An isoleucine on a β-strand, with two histidines close by, marks the site studied here on an AAA-ATPase from Toshachvirinae. The binder is a helical miniprotein of 65 residues. All structures and binding effects below come from computation, not experiment.

The target sequence is: MNNILDLAVPATETVTSVNILIHGDSGAGKTTFAGSGRDNGKNDLILAIEKGTVSAARSGSQANVLQINTWEELNQAIDAIVDDPDRFEWVVVDSITKLQDLIWDHILSEAVGRNPSRSRYKRELQEYGEAQARLSEVVERLNNSDANILWTALSDLEVDEQGNEFKMPSIHGRGGKQAAWVCAQMDTVIYLSVIEHNGRLHRRFQFNKTPEAYAKDRLQTFQKAQGDLTLAKLTDKIVGVGEEDNTNNETKEN

The starting binder is: MSLLEYAKMLLEATSSKQVERIIAMIKEDFGKEVADEAFEAYMEALENGLLPHFERSVEEIARRQ

Co-folded model of the target and the binder:
């Protein structure tokens, strides 16, 4: 290879894996969606950082669950995923909100190990930069792999420049800039909410930014809002867009 | 406000709360059975991406009124 420009490929040949984030309040159904992949989720891996994920994943989903309790376990899982990205159809990280807690547990544990006089309850200013860098590294390693990655997050209220409140993924750091950076690494960001009707909850999946919440869909998979979506249906839409002329799938789906 | 006007509001709704409010308005104006039918049609359209079918479903409900 004598010229770096010789590595260039047509844009139509660059479609690889996809990276998706879904955020919503507790109880909105993020775990149900994460376990709803094709073939009842049996070809998917859930990296469970949330304790409740294990319980919800077992309630009818055949998804494979790996409980992650430490930073070291997380990195071992990432290494394996990066080395064998086709082993699973989806790798779910449940949740990126709790991943930040796992990173902080690691940073503080190491700080106490270096200096036993260190307070385990007090974060130091220089450690925030490390926490942000470790989160960024995890997101980059997984999203730049050939695996399909689904990130789950809680939603948190943010304030725009005009003072309006809206929902963003609950990812802390740099006055909201860490959350914005993470969203920029995604092909699609979905906001999940519920509609209550006659005492029953119905799920609403929002693919575009609204006054209520941040969302985006660079994959152009669905209309602006979708009801009772499964990861299986989303997967079918993504695969159809990548494998067919652009009009054939839309006539069946729209 | 007519039922068709409420249907257009549902199609343009940007949040789950807005949908809930519109359905409550339909219930107040047309009663529970019509509101339930409109909500079911709305959710079916969302699940299947069939917005033209939602409008037709609302027109059928309106004819029965």
């Amino acid at each position: 290879m004598n010229n770096i420009l010789d590595l260039a490929v047509p844009a139509t040949e660059t479609v690889t894996s996809v990276n998706i984030l879904i955020h919503g309040d507790s109880g909105a159904g993020k775990t149900t969606f994460a376990g709803s992949g094709r073939d009842n989720g049996k070809n998917d891996l859930i990296l469970a950082i949330e304790k409740g994920t294990v319980s919800a994943a077992r309630s009818g989903s055949q998804a494979n669950v790996l409980q992650i309790n430490t930073w070291e376990e997380l990195n071992q899982a990432i290494d394996a995923i990066v080395d064998d990205p086709d082993r699973f159809e989806w790798v779910v990280v449940d949740s990126i909100t709790k991943l930040q807690d796992l990173i902080w547990d690691h940073i503080l544990s190491e700080a106490v190990g270096r200096n036993p006089s260190r307070s385990r309850y007090k974060r130091e200013l220089q450690e925030y930069g490390e926490a942000q860098a470790r989160l960024s590294e995890v997101v980059e390693r997984l999203n730049n792999s050939d695996a399909n990655i689904l990130w789950t997050a809680l939603s948190d209220l943010e304030v725009d420049e005009q003072g309006n409140e809206f929902k963003m993924p609950s990812i802390h750091g740099r006055g909201g800039k860490q959350a914005a950076w993470v969203c920029a690494q995604m092909d699609t960001v979905i906001y999940l909410s519920v509609i209550e009707h006659n005492g029953r909850l119905h799920r609403r999946f929002q693919f575009n930014k609204t006054p209520e919440a941040y969302a985006k869909d660079r994959l152009q998979t669905f209309q602006k809002a979708q009801g009772d979506l499964t990861l299986a249906k989303l997967t079918d839409k993504i695969v159809g867009v990548g494998e067919e002329d652009n009009t054939n799938n839309e006539t069946k789906e729209n | 406000m007519s039922l068709l006007e409420y249907a257009k509001m549902l199609l343009e709704a940007t949040s789950s709360k807005q949908v809930e409010r519109i359905i409550a308005m339909i219930k107040e104006d047309f009663g529970k059975e019509v509101a339930d039918e409109a909500f079911e049609a709305y959710m079916e359209a969302l699940e299947n991406g069939l917005l033209p079918h939602f409008e037709r479903s609302v027109e059928e409900i309106a004819r029965r009124q």

The binder's second and third helices meet the target around that isoleucine, Ile195. Each variant is built from, and compared with, the best design so far, called the template. Mutations are always in the binder, and residues numbered above 65 belong to the target.

## Variant 1: positions 20, 46 and 62

Binder Glu20 rests on target Ile195 and Glu196, Leu46 lies along Ala225, Gln226 and Gly227, and Ala62 makes no lasting contact. Does changing glutamate 20 to lysine, leucine 46 to methionine and alanine 62 to glutamate make the association less stable?

Yes, it is predicted to be far less stable. No reliable pose emerges. The charge reversal may cost Glu20's hydrogen bond to the Glu196 backbone, but the mutations cannot be judged separately.

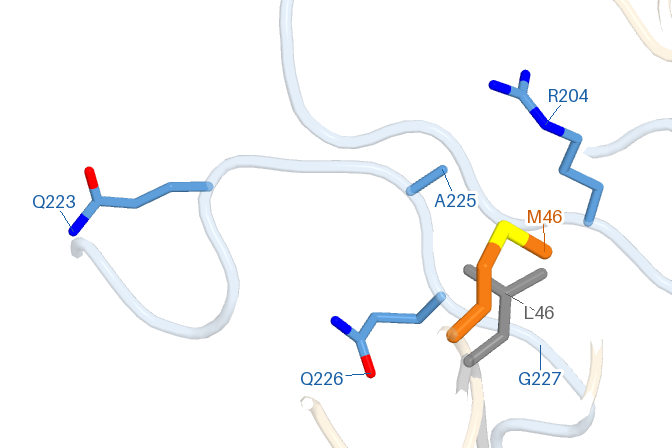
Leucine 46 to methionine near target Ala225, Gln226 and Gly227, with the old side chain gray, the new one orange and target residues blue. These views use one predicted model apiece and draw its polar contacts as dashes; some don't hold up in repeat predictions, and the text doesn't count them.

## Variant 2: positions 15 and 16

Binder Ser15 touches target Glu212, while Ser16, in the second helix, hydrogen-bonds to Ser193 and touches Ile195. Do serine 15 to glutamate and serine 16 to tryptophan damage binding?

They do; predicted binding suffers badly, and the binder's placement is uncertain. Glutamate may be repelled by Glu212, and tryptophan may be too bulky for a serine's place.

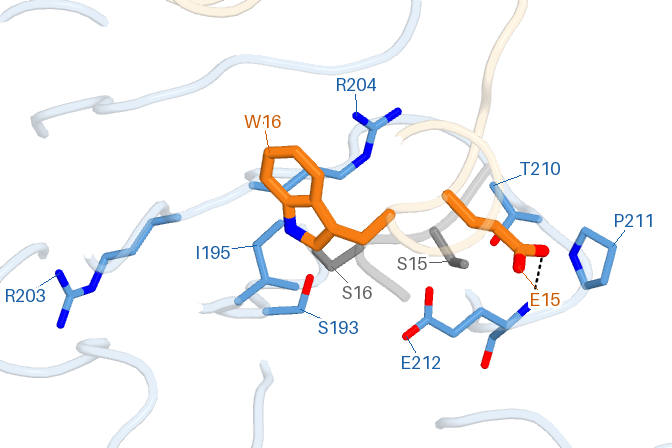
Serine 16 to tryptophan and serine 15 to glutamate, with target Ser193, Ile195 and Glu212.

## Variant 3: positions 16, 46 and 51

Binder Ser16 bonds to target Ser193, Leu46 covers Ala225 to Gly227, and Leu51 has no steady partner. Would serine 16 to threonine, leucine 46 to lysine and leucine 51 to methionine disrupt binding?

Yes, modelled binding is severely disrupted, with no trustworthy pose. Threonine keeps the hydroxyl but adds a methyl, and lysine brings charge to a nonpolar contact. Either could be costly.

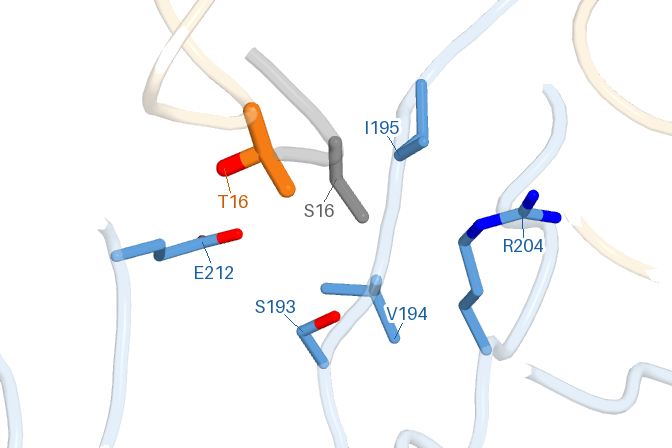
Serine 16 to threonine, with target Ser193, Ile195 and Arg204.

## Variant 4: positions 14, 42 and 43

Binder Thr14, in a loop, meets target Thr210. In the third helix, Tyr42 grazes Ile195 and Arg204, and Met43 leans on His202. Do threonine 14 to glutamate, tyrosine 42 to aspartate and methionine 43 to glutamine destabilize the complex?

Yes, computed stability falls sharply, and no clear arrangement is found. All three replacements are more polar, so they plausibly strip away surface suited to packing.

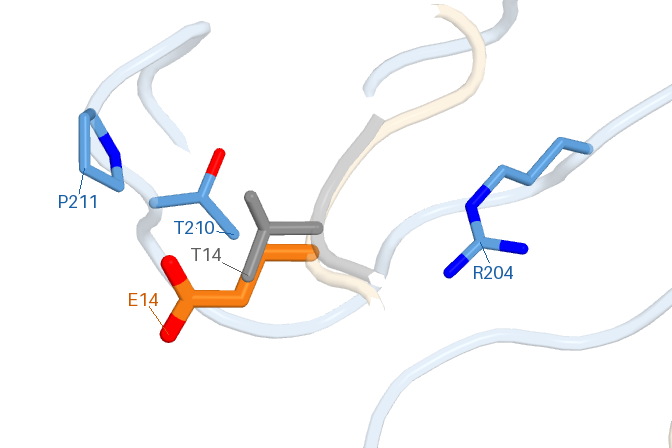
Threonine 14 to glutamate, with target Arg204, Thr210 and Pro211.

## Variant 5: positions 19 and 36

Binder Val19 sits against target Ile195, and Asp36 hydrogen-bonds to His197 and Asn198. Do valine 19 to alanine and aspartate 36 to glutamate harm binding?

They do; expected binding is much weaker, and the pose is unresolved. Alanine would cover less of the isoleucine, while the longer glutamate might overshoot its partners.

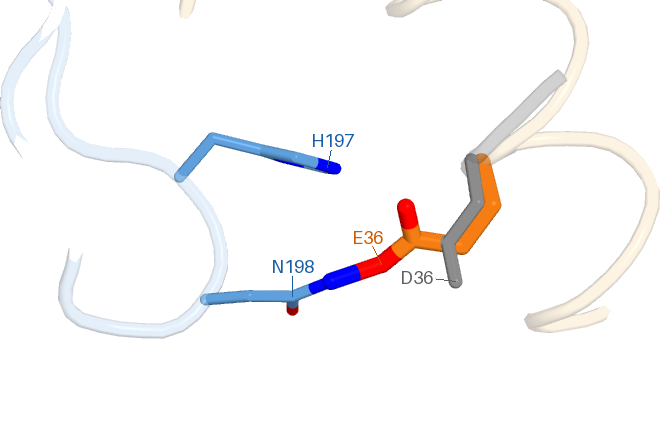
Aspartate 36 to glutamate, with target His197 and Asn198.

## Variant 6: positions 16, 42 and 47

Binder Ser16 bonds to target Ser193, and Tyr42 brushes Ile195 and Arg204. Glu47 bonds through its backbone to Gln226 and sits near the similarly charged Asp228. Would serine 16 to tryptophan, tyrosine 42 to leucine and glutamate 47 to asparagine disrupt binding?

Yes, the predicted loss is large. Asn47 gains a hydrogen bond to Asp228, and Trp16 spreads over Ser193 to Ile195 and His202 to Arg204. However, the Ser193 bond disappears, Leu42 finds no steady contact, Val19 leaves Ile195 and Glu20 leaves Glu196. The big ring probably props the second helix away from the strand.

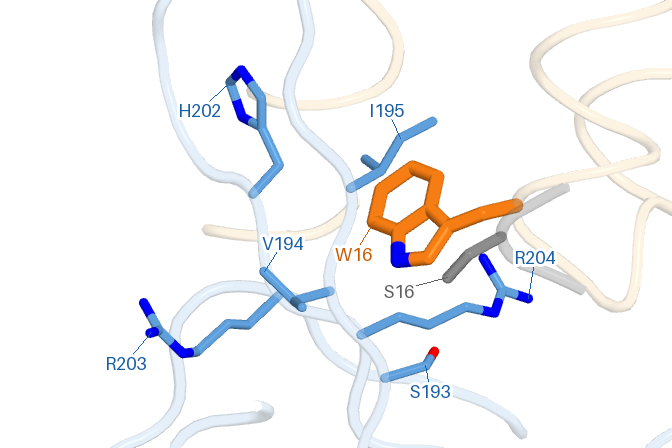
Serine 16 to tryptophan, with target Ser193, Ile195, His202 and Arg204.

## Variant 7: positions 32, 46 and 50

Binder Lys32 and Leu50 only skim target Asn198 and Asn254, respectively, whereas Leu46 fits against Ala225 to Gly227. Do lysine 32 to asparagine, leucine 46 to histidine and leucine 50 to valine make the association less stable?

Yes, much less so in the prediction, which settles on no dependable pose. Histidine is the likeliest cause, since its polar ring replaces the most engaged of these side chains.

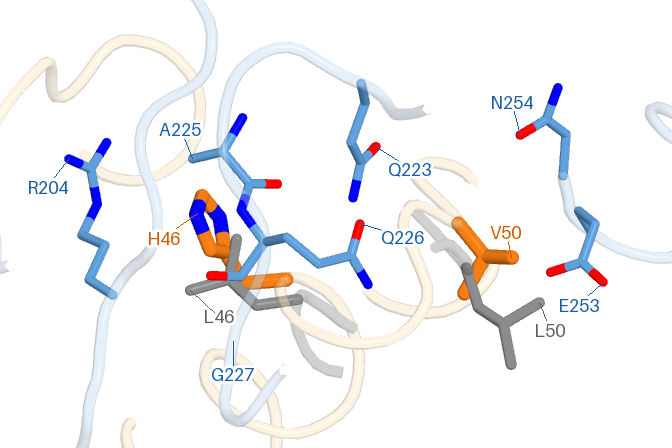
Leucine 46 to histidine and leucine 50 to valine, overlaid on the template's pose, with target Ala225, Gln226, Gly227 and Asn254.

## Variant 8: positions 46, 47 and 50

Binder Leu46 shares a backbone hydrogen bond with target Gly227, Glu47 lies near Asp228, and Leu50 skims Asn254. Do leucine 46 to methionine, glutamate 47 to tyrosine and leucine 50 to asparagine damage binding?

They do; modelled binding suffers greatly. Tyr47 rests on Asp228 and its backbone bonds to Lys233, but Met46 loses Gly227 and Asn50 has no steady partner. Removing the like-charge pairing apparently cannot offset a poorer fit beside it.

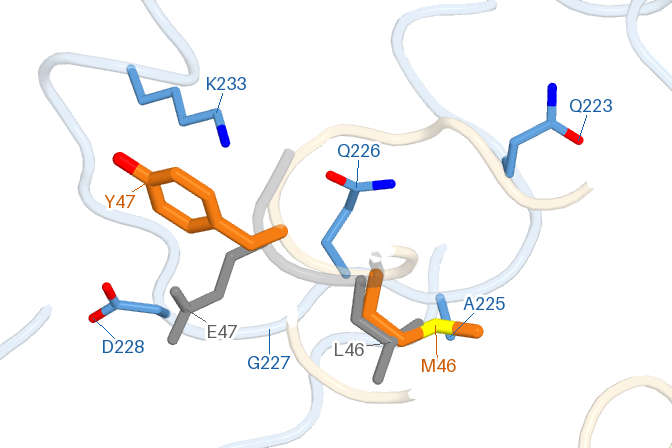
Leucine 46 to methionine and glutamate 47 to tyrosine, with target Gly227, Asp228 and Lys233.

## Variant 9: positions 4 and 47

Binder Leu4, in the first helix, makes no lasting target contact, and Glu47 lies near target Asp228. Would leucine 4 to glutamine and glutamate 47 to arginine disrupt binding?

No, they enhance predicted binding, and this variant becomes the template. Arg47 lies against Gly227 and forms a salt bridge with Asp228, although Glu20 stops packing against Glu196. Gln4 stays off the interface. Turning repulsion into attraction is the likely benefit, though the two mutations are not tested apart.

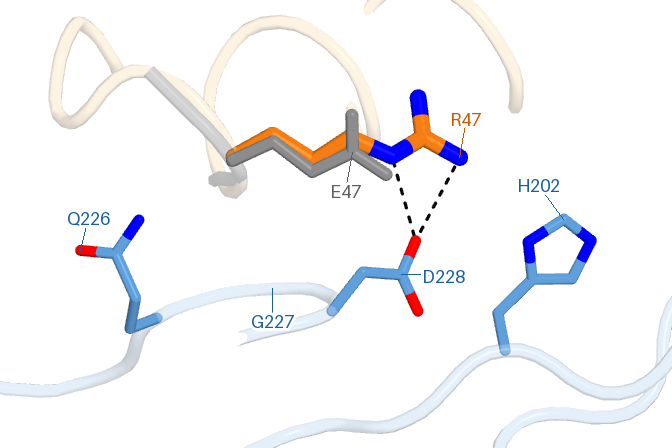
Glutamate 47 to arginine, with target Gln226, Gly227 and Asp228.

## Variant 10: positions 13, 16 and 20

The backbone of binder Ala13 bonds to target Arg204. Ser16 bonds to Ser193, and Glu20 to the Glu196 backbone. Do alanine 13 to leucine, serine 16 to threonine and glutamate 20 to serine destabilize the association?

Yes, computed stability drops steeply. Leu13 now meets Lys224 and Ala225, Thr16 lies on the strand, and Ser20 hardly reaches it. Each loses its hydrogen bond, and Thr14 leaves Thr210. The binder seems to shift, trading specific bonds for less useful packing.

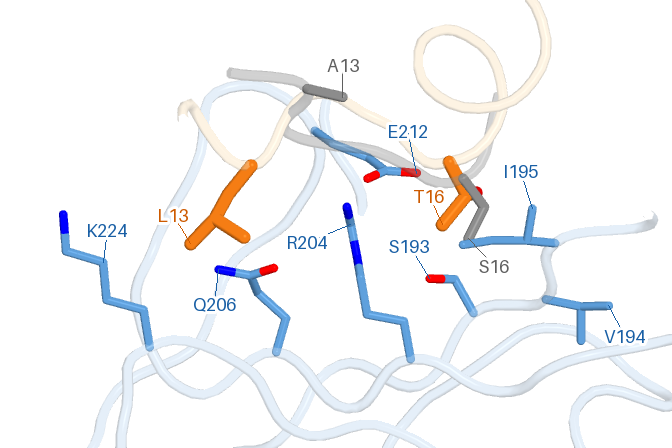
Serine 16 to threonine and alanine 13 to leucine, with target Ser193, Ile195, Arg204 and Lys224.

## Variant 11: positions 38, 54 and 57

Binder Ala38, in the third helix, and Phe54 and Ser57, in the fourth, have no steady target contacts. Do alanine 38 to threonine, phenylalanine 54 to leucine and serine 57 to proline damage binding?

They don't; predicted binding improves, and all three pass into the template. The new residues also stay off the target, so their contacts do not explain the gain. A subtle adjustment of the binder's fold is possible.

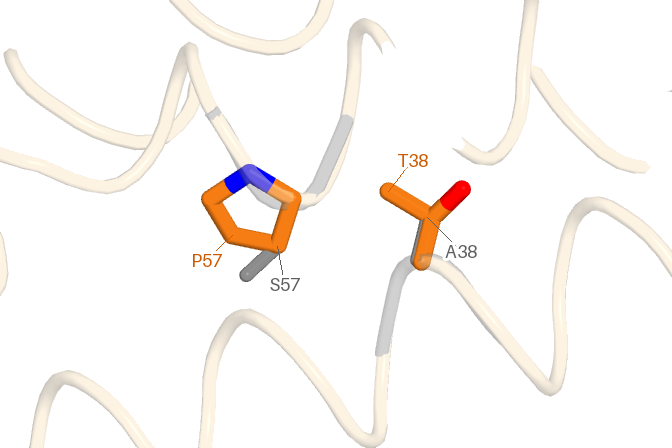
Alanine 38 to threonine and serine 57 to proline, with no target residue near enough to draw.

## Variant 12: positions 46 and 47

Binder Leu46 bonds backbone to backbone with target Gly227. Arg47 pairs with Asp228, and in this template its backbone bonds to Lys233. Would leucine 46 to methionine and arginine 47 to glutamate disrupt binding?

Yes, expected binding is far weaker. Met46 still covers Ala225 to Gly227 but lacks the backbone bond, while Glu47 puts negative charge back beside Asp228. Both changes probably loosen this edge of the interface.

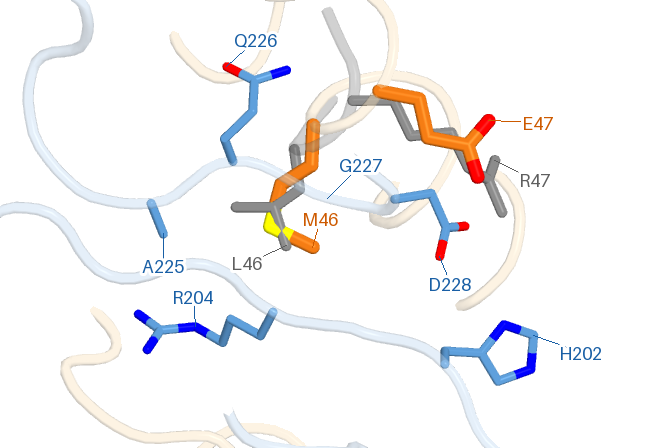
Leucine 46 to methionine and arginine 47 to glutamate, with target Ala225, Gly227 and Asp228.

## Variant 13: positions 13 and 42

The backbone of binder Ala13 bonds to target Arg204, and in this template so does the Tyr42 side chain. Do alanine 13 to serine and tyrosine 42 to glutamate make the association less stable?

Yes, predicted stability plunges, leaving no credible pose. Glutamate might seem a natural partner for arginine, but tyrosine's reach and ring may matter more here. Serine could also unsettle the loop.

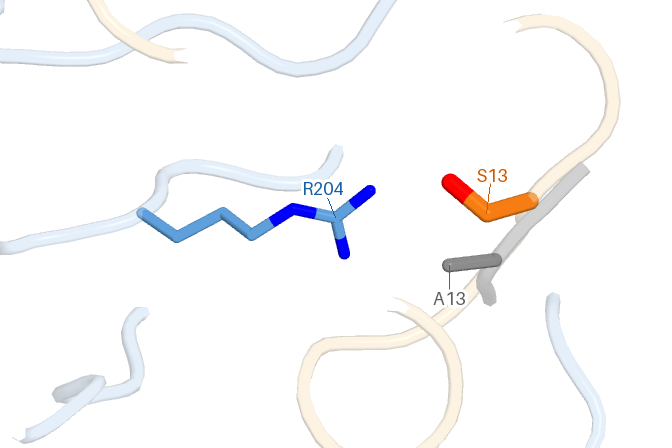
Alanine 13 to serine, with target Arg204.

## Variant 14: positions 36 and 47

Binder Asp36 bonds to target His197 and Asn198, and Arg47 pairs with Asp228. Do aspartate 36 to histidine and arginine 47 to alanine harm binding?

They do; computed binding suffers heavily. His36 keeps hydrogen bonds to the same partners, but Ala47 scarcely reaches the target. The missing salt bridge and packing are the likelier explanation.

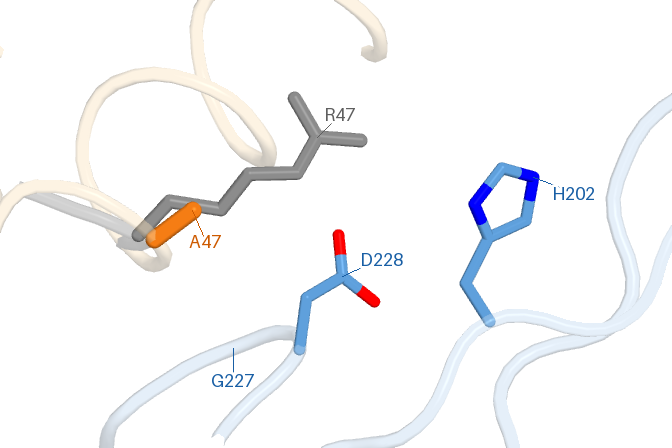
Arginine 47 to alanine, with target His202, Gly227 and Asp228.

## Variant 15: positions 39 and 47

Binder Phe39 nestles among target Ile195, His197 and His202, while Arg47 pairs with Asp228. Would phenylalanine 39 to tyrosine and arginine 47 to leucine disrupt binding?

Yes, the modelled disruption is severe, and the pose becomes uncertain. Leucine cannot form a salt bridge, and tyrosine's added hydroxyl may crowd the ring's niche.

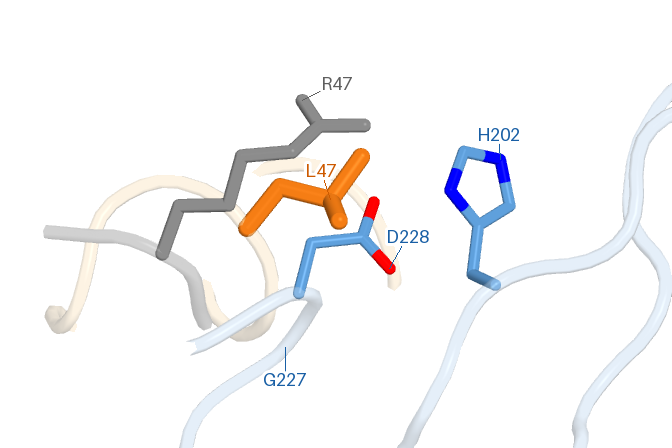
Arginine 47 to leucine, with target His202, Gly227 and Asp228.

## What the predictions favor

The best design is variant 11, which has a confidently modelled interface and is predicted to bind far better than the start. It carries leucine 4 to glutamine, alanine 38 to threonine, glutamate 47 to arginine, phenylalanine 54 to leucine and serine 57 to proline.

Its sequence is: MSLQEYAKMLLEATSSKQVERIIAMIKEDFGKEVADETFEAYMEALRNGLLPHLERPVEEIARRQ

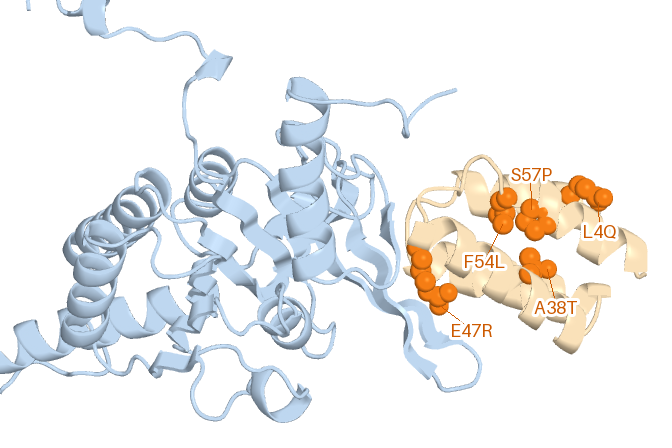
The final complex, with the target pale blue, the binder pale orange and side chains that differ from the start as orange spheres.

Because mutations always come in groups, preferences at single positions are inferences. The predictions favor nonpolar packing around target Ile195 and His202, supplied by binder Val19, Phe39 and Met43. Around this core they favor closely fitted hydrogen bonds: a small Ser16 for Ser193, Glu20 for the Glu196 backbone, and Asp36 for His197 and Asn198. Target Arg204 is met by Tyr42 and the backbones of Ala13 and Thr14. At the other edge, the target's Ala225 to Gly227 stretch suits leucine at binder position 46, and Asp228 suits a long, positive side chain at 47.

The choices to avoid in the binder are extra bulk at 13 or 16, loss of the aromatic ring at 42, methionine or polar replacements at 46, and an acidic or neutral residue in place of Arg47.